# Designing a minibinder against superoxide reductase

Target, superoxide reductase: MLKETIRSGDWKGEKHVPVIEYEREGDLVKVEVSVGKEIPHPNTPEHHIAWIELYFHPEGGQFPILVGRVEFTNHSDPLTEPRAVFFFKTSKKGKLYALSYCNIHGLWENEVQLE

Starting binder: GYEVENLDEGIRLRIRPPGLADDEVFYVIARRLEEDYFVVTLQKKKKGRTRARQLLVNIEFDEDDLEAFVRKLLRAVKKEVEEFAAQ

Every structure here is a prediction, and every effect on binding is computed from those models rather than measured.

## Trial 1: K45E, T50K, R53N

Q: Binder K45 forms a salt bridge with target E115, T50 meets target Y22 and R24, and R53 rests on target E21. What do K45E, T50K and R53N do?

A: Computed binding goes down sharply, with no reliable bound arrangement. Placing E45 beside the target's acidic E115 may contribute. The starting design remains the baseline.

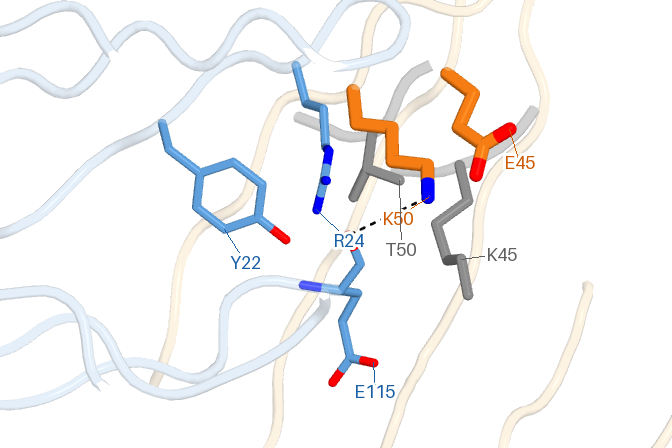
T50K and K45E near target Y22, R24 and E115, with old side chains gray, new ones orange and target residues blue. The close-ups each come from a single predicted structure, whose polar contacts are dashed; the description keeps to bonds found in a majority of the models.

## Trial 2: E34L, V39S, Q54K

Q: Binder E34 contacts the target's G9–W11 loop, V39 grazes target N110, and Q54 hydrogen-bonds to target I20, N110 and E111. How do E34L, V39S and Q54K fare?

A: Predicted affinity falls far below the baseline. The binder's placement becomes uncertain, perhaps because lysine cannot both donate and accept hydrogen bonds as glutamine's amide does.

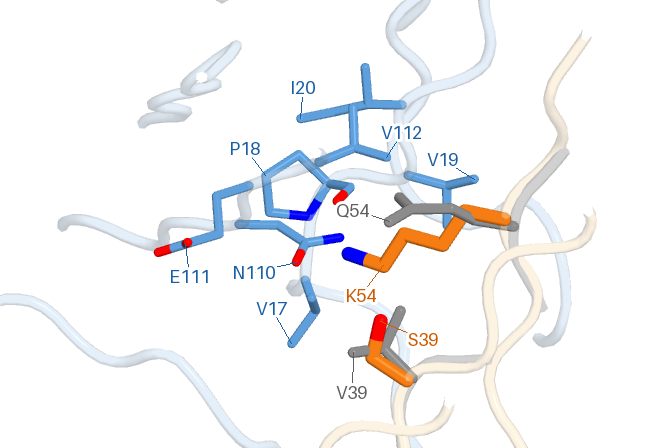
Q54K and V39S near target I20, N110 and E111.

## Trial 3: A21K, Y37F, L56F

Q: Binder A21 sits in a loop without steady target contact, Y37 lies against target D10, and L56 against target V17 and V19. What follows A21K, Y37F and L56F?

A: Predicted affinity rises, and all three swaps enter the baseline. F37 nestles against target G9, G13 and E14. F56 keeps both valines and adds target E14 and E38, while binder R51 and R53 gain salt bridges to target E23. Broader packing by the rings probably helps, though no swap is isolated.

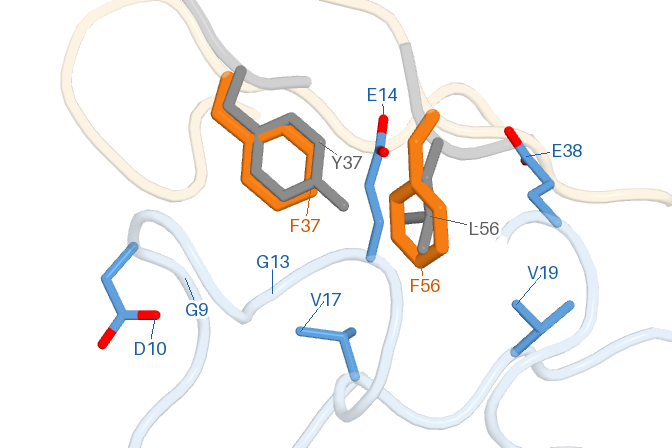
L56F and Y37F near target G9, G13, E14, V17, V19 and E38.

## Trial 4: R31K, L33Q, R51A

Q: Binder R31 hydrogen-bonds to target N110, L33 covers target S8, G9 and V17, and R51 pairs with target E23. What comes of R31K, L33Q and R51A?

A: Computed binding goes down steeply. No dependable complex emerges, possibly because alanine cannot form the salt bridge and glutamine makes a nonpolar contact polar.

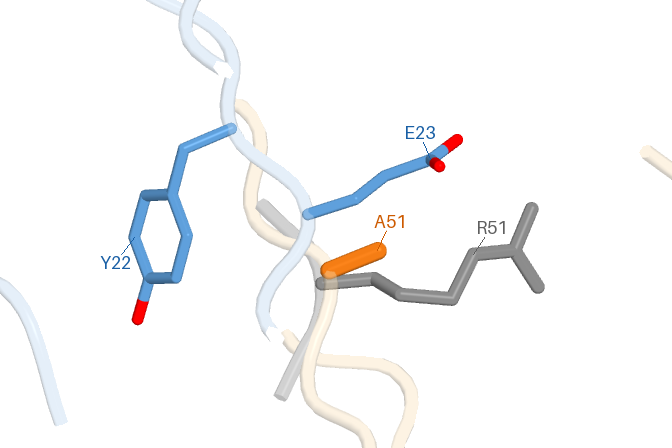
R51A near target Y22 and E23.

## Trial 5: G48L, L55K, F56Y

Q: Binder loop residue G48 shares a backbone hydrogen bond with target G26, L55 brushes target E38, and F56 spans target E14, V17, V19 and E38. What about G48L, L55K and F56Y?

A: The result is a large fall in predicted affinity. L48 and K55 keep the old contacts. Y56 hydrogen-bonds to the target backbone at V17 and P18 but loses E14 and E38, suggesting that accommodating the hydroxyl shifts the ring.

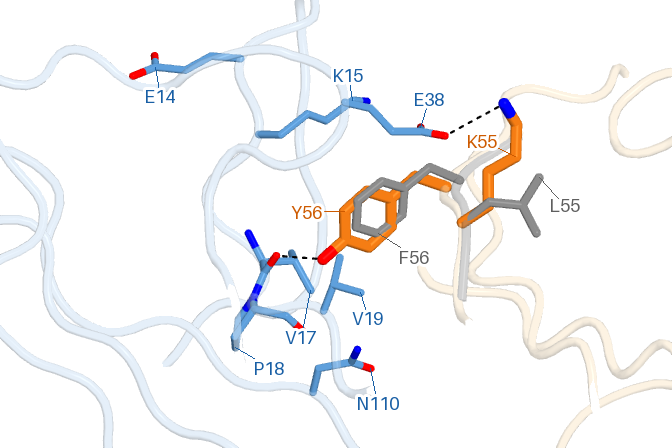
F56Y and L55K near target E14, V17, P18, V19 and E38.

## Trial 6: R51E, A52S, Q54V

Q: Along binder strand 5, R51 pairs with target E23, A52 bonds backbone to backbone with target Y22, and Q54 links target I20, E21, N110 and E111. How do R51E, A52S and Q54V compare?

A: Computed binding goes far down, and the model cannot place the binder reliably. E51 probably repels target E23, and valine offers no side-chain hydrogen bonds.

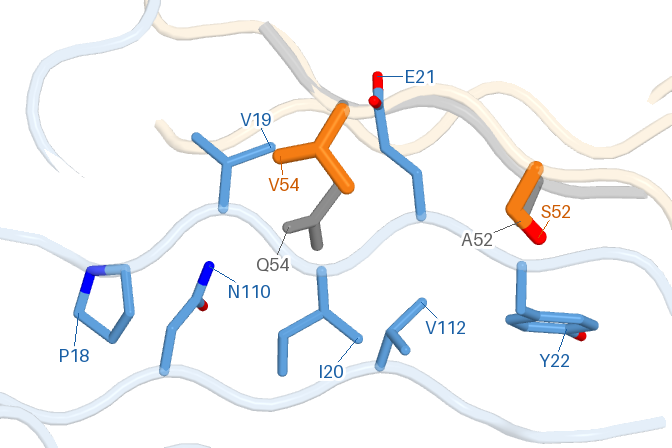
Q54V and A52S near target I20, E21, Y22 and N110.

## Trial 7: Q43L, K45Q, L55N

Q: Binder Q43 hydrogen-bonds to target Y22, K45 pairs with target E115 but sits near target K93, and L55 skims target E38. What happens with Q43L, K45Q and L55N?

A: Computed binding goes up, making this the baseline. L43 leans on target E115, Q45 and N55 make only light contacts, and Q54 gains a backbone hydrogen bond to target K37. New packing and relief of lysine–lysine repulsion may outweigh the lost salt bridge.

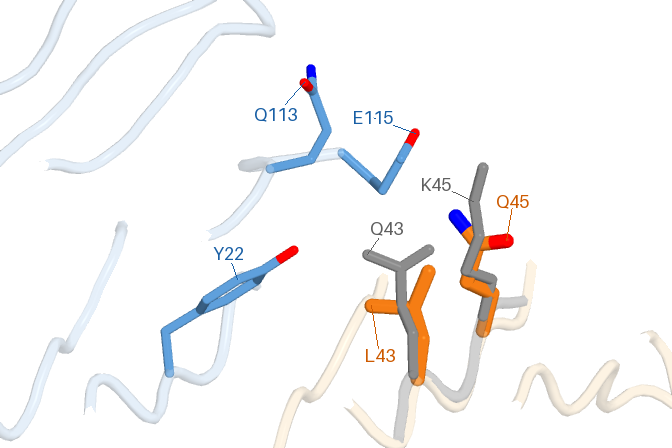
Q43L and K45Q near target Y22, Q113 and E115.

## Trial 8: R31S, E34H, F56Y

Q: Binder R31 touches target N110 and E111, E34 holds target G9 and D10, and F56 covers the target patch around V17. What do R31S, E34H and F56Y bring?

A: Predicted affinity falls heavily. S31 and H34 make no lasting contacts, while Y56 hydrogen-bonds to target V17 and N110 but leaves E14. Those new bonds apparently cannot offset the losses.

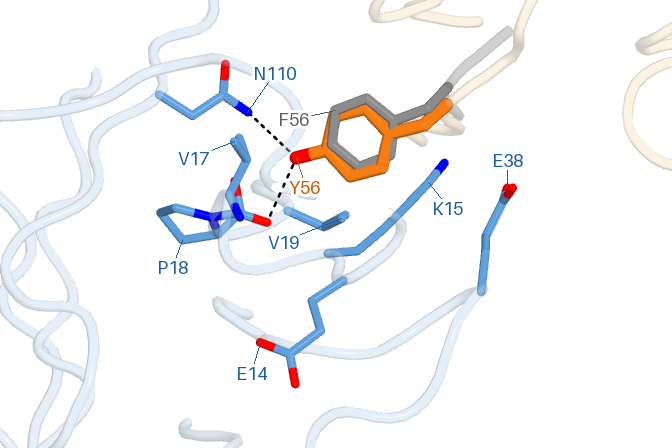
F56Y near target E14, V17, V19, E38 and N110.

## Trial 9: I11V, V25T, N58Y

Q: Binder strand residues I11 and V25 have no steady target partner, and N58 just reaches target E14. Do I11V, V25T and N58Y matter?

A: Yes, computed binding goes down a long way. None of the new residues holds the target, and binder L33 and F37 lose target S8 and G9, respectively. The cause is unclear, though altered packing within the binder is possible.

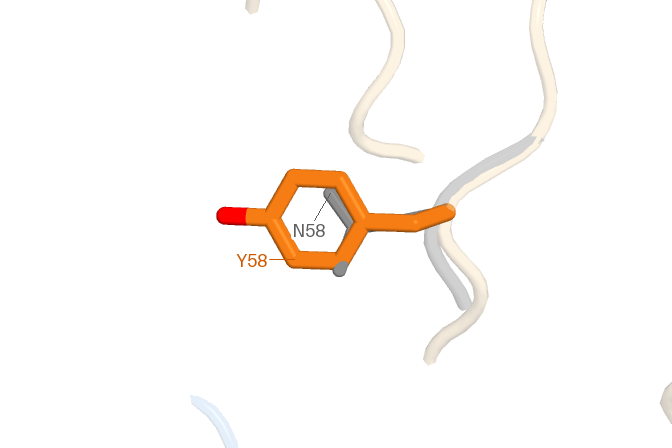
N58Y, with no target residue near enough to draw.

## Trial 10: N6R, N58Y, D64N

Q: Binder N6, on strand 1, and D64, in a loop, lack stable target contacts, while N58 grazes target E14. What results from N6R, N58Y and D64N?

A: Predicted affinity holds about level, so the baseline stays. Y58 rests against target E14, and the other two remain unengaged. Tyrosine thus seems tolerated, pointing to I11V or V25T in the previous trial.

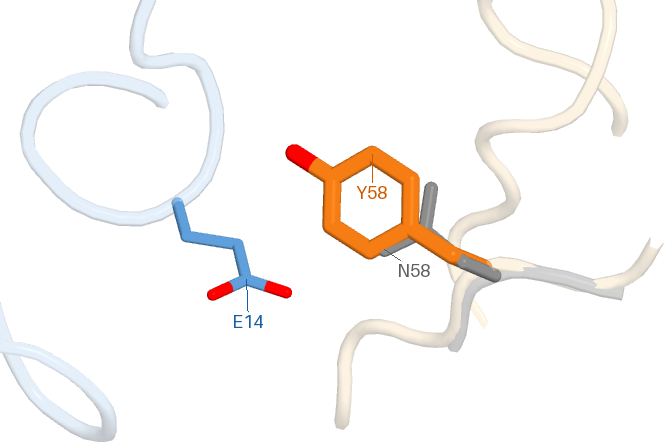
N58Y beside target E14.

## Trial 11: K47P, N58Y, D64N

Q: Binder loop residues K47 and D64 have no regular target partner, and N58 brushes target E14. What if K47P accompanies N58Y and D64N?

A: Computed binding is essentially unchanged, and the swaps are not kept. Of the three, only Y58 engages the target, again at E14, a contact that seems to add little.

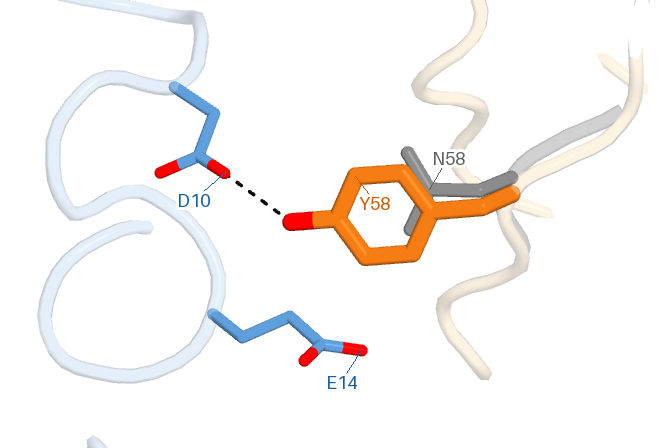
N58Y near target D10 and E14.

## Trial 12: E34Y, F37R, V39L

Q: Binder E34 meets target G9 and D10, F37 lies on target G9, G13 and E14, and V39 skims target N110. How do E34Y, F37R and V39L perform?

A: Predicted affinity falls steeply, leaving no trustworthy docking. Despite the nearby acids, flexible arginine may fit the target's glycines less well than a flat ring.

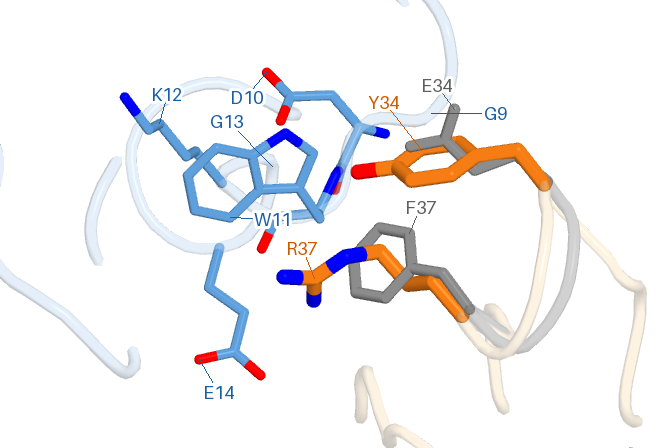
F37R and E34Y along target G9 through E14.

## Trial 13: R49E, R51V, R53V

Q: Binder R49 lightly touches target E23 and R24, while R51 and R53 form salt bridges with that glutamate. What is the effect of R49E, R51V and R53V?

A: Computed binding goes down drastically, and the bound position is unresolved. Removing three positive charges and adding a negative one probably mismatches the target strand carrying E21 and E23.

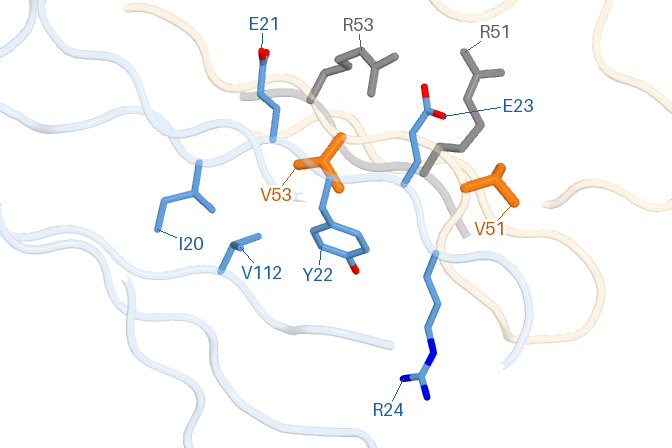
R53V and R51V near target E21, Y22 and E23.

## Trial 14: E34Y, Q45R, Q54W

Q: Binder E34 bonds to the target's D10 backbone, Q45 grazes target E115, and Q54 bonds to target residues including I20 and N110. Where do E34Y, Q45R and Q54W lead?

A: They bring a major fall in predicted affinity, without a credible complex. Tryptophan may be too bulky for glutamine's site, although the other swaps could share the blame.

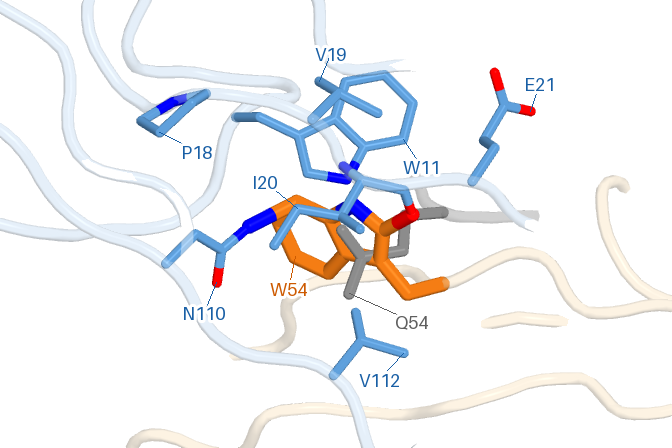
Q54W near target I20, E21, N110 and V112.

## Trial 15: F37D, V39R, Q45T

Q: On binder strand 4, F37 covers target G9, G13 and E14, while V39 and Q45 brush target N110 and E115, respectively. What do F37D, V39R and Q45T change?

A: Computed binding goes down. R39 hydrogen-bonds to target S8 and N110 and forms salt bridges with target E109 and E111. However, D37 and T45 disengage, and binder R31 loses target N110 and E111. The new arginine may simply displace R31, leaving the lost ring uncompensated.

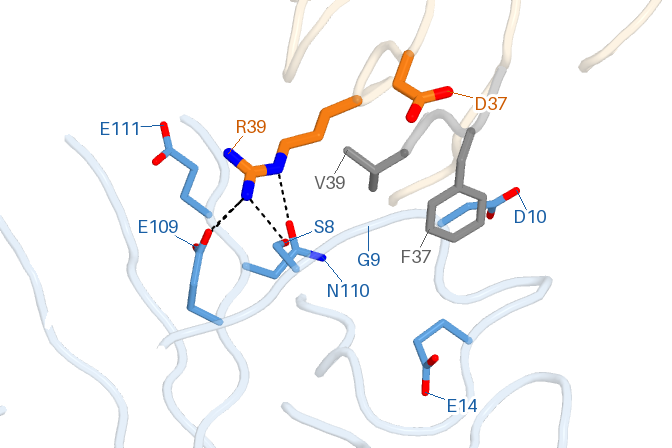
V39R and F37D near target S8, G9, E14, E109, N110 and E111.

## Trial 16: F37Y, A52G, F56I

Q: Binder F37 sits against target G9, G13 and E14, A52 against target Y22, and F56 over the target's V17 and V19. How do F37Y, A52G and F56I turn out?

A: Predicted affinity falls greatly, and the model finds no convincing placement. The starting design docks with Y37, so the likelier causes are glycine loosening the paired strand or isoleucine covering less surface.

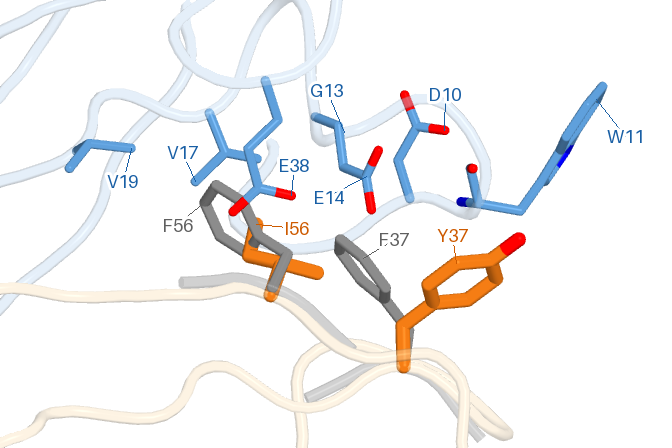
F56I and F37Y near target G13, E14, V17, V19 and E38.

## Trial 17: L43Q, N55L, F56P

Q: Binder L43 contacts target E115, N55 skims target K37 and E38, and F56 bonds through its backbone to target E38 while covering V17 and V19. What follows L43Q, N55L and F56P?

A: Computed binding goes down by a wide margin. Q43 bonds to target Q113, L55 disengages, and P56 touches only target W11. Binder E34 and F37 also lose contacts. Q43 and L55 appear in earlier baselines, so suspicion rests on proline, which lacks both an aromatic ring and a backbone NH.

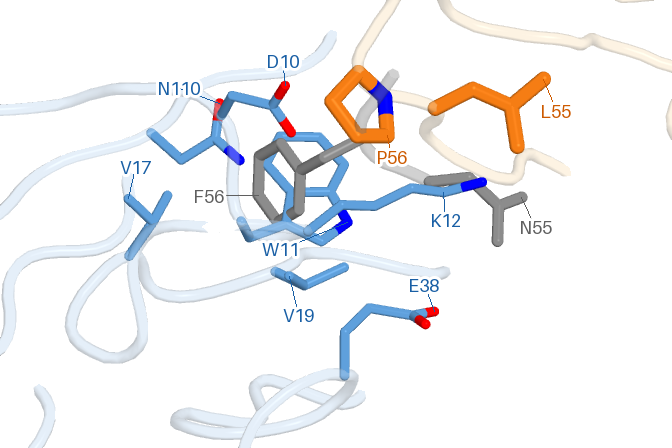
F56P and N55L near target W11, V17, V19 and E38.

## What this target wants from a binder

The best design by predicted affinity comes from trial 7 and carries A21K, Y37F, Q43L, K45Q, L55N and L56F.

Final binder: GYEVENLDEGIRLRIRPPGLKDDEVFYVIARRLEEDFFVVTLLKQKKGRTRARQNFVNIEFDEDDLEAFVRKLLRAVKKEVEEFAAQ

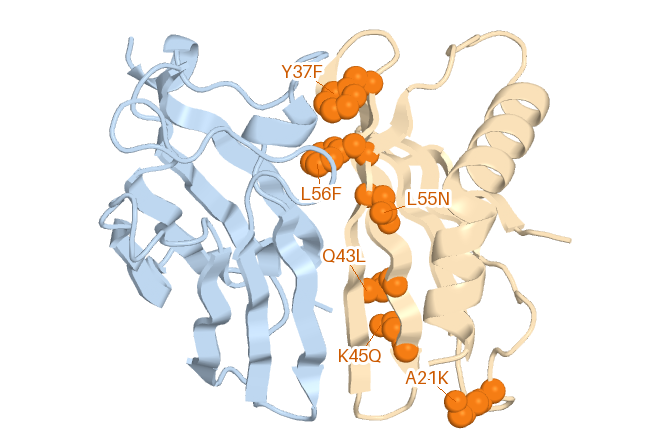
The final complex, with the target pale blue, the binder pale orange and side chains that differ from the start as orange spheres.

The predictions favor a binder strand that pairs with the target's I20–R24 strand through T50, A52 and Q54. They favor arginines at binder positions 51 and 53, facing target E21 and E23, and glutamine at 54 to link target I20, N110 and E111. Phenylalanine appears best suited to position 56, over target V17 and V19, and to 37, against target G9, G13 and E14. Binder R31, L33 and E34 support these contacts, while leucine at 43 and neutral glutamine at 45 suit the edge near target E115.

Designs are predicted to fare worse when they put acids opposite the target's glutamates, replace Q54 or either of those phenylalanines, or alter I11 and V25 together. Extra polar contacts do not ensure a computed gain when existing ones are lost. Because the swaps come in groups, these preferences at single positions remain inferences.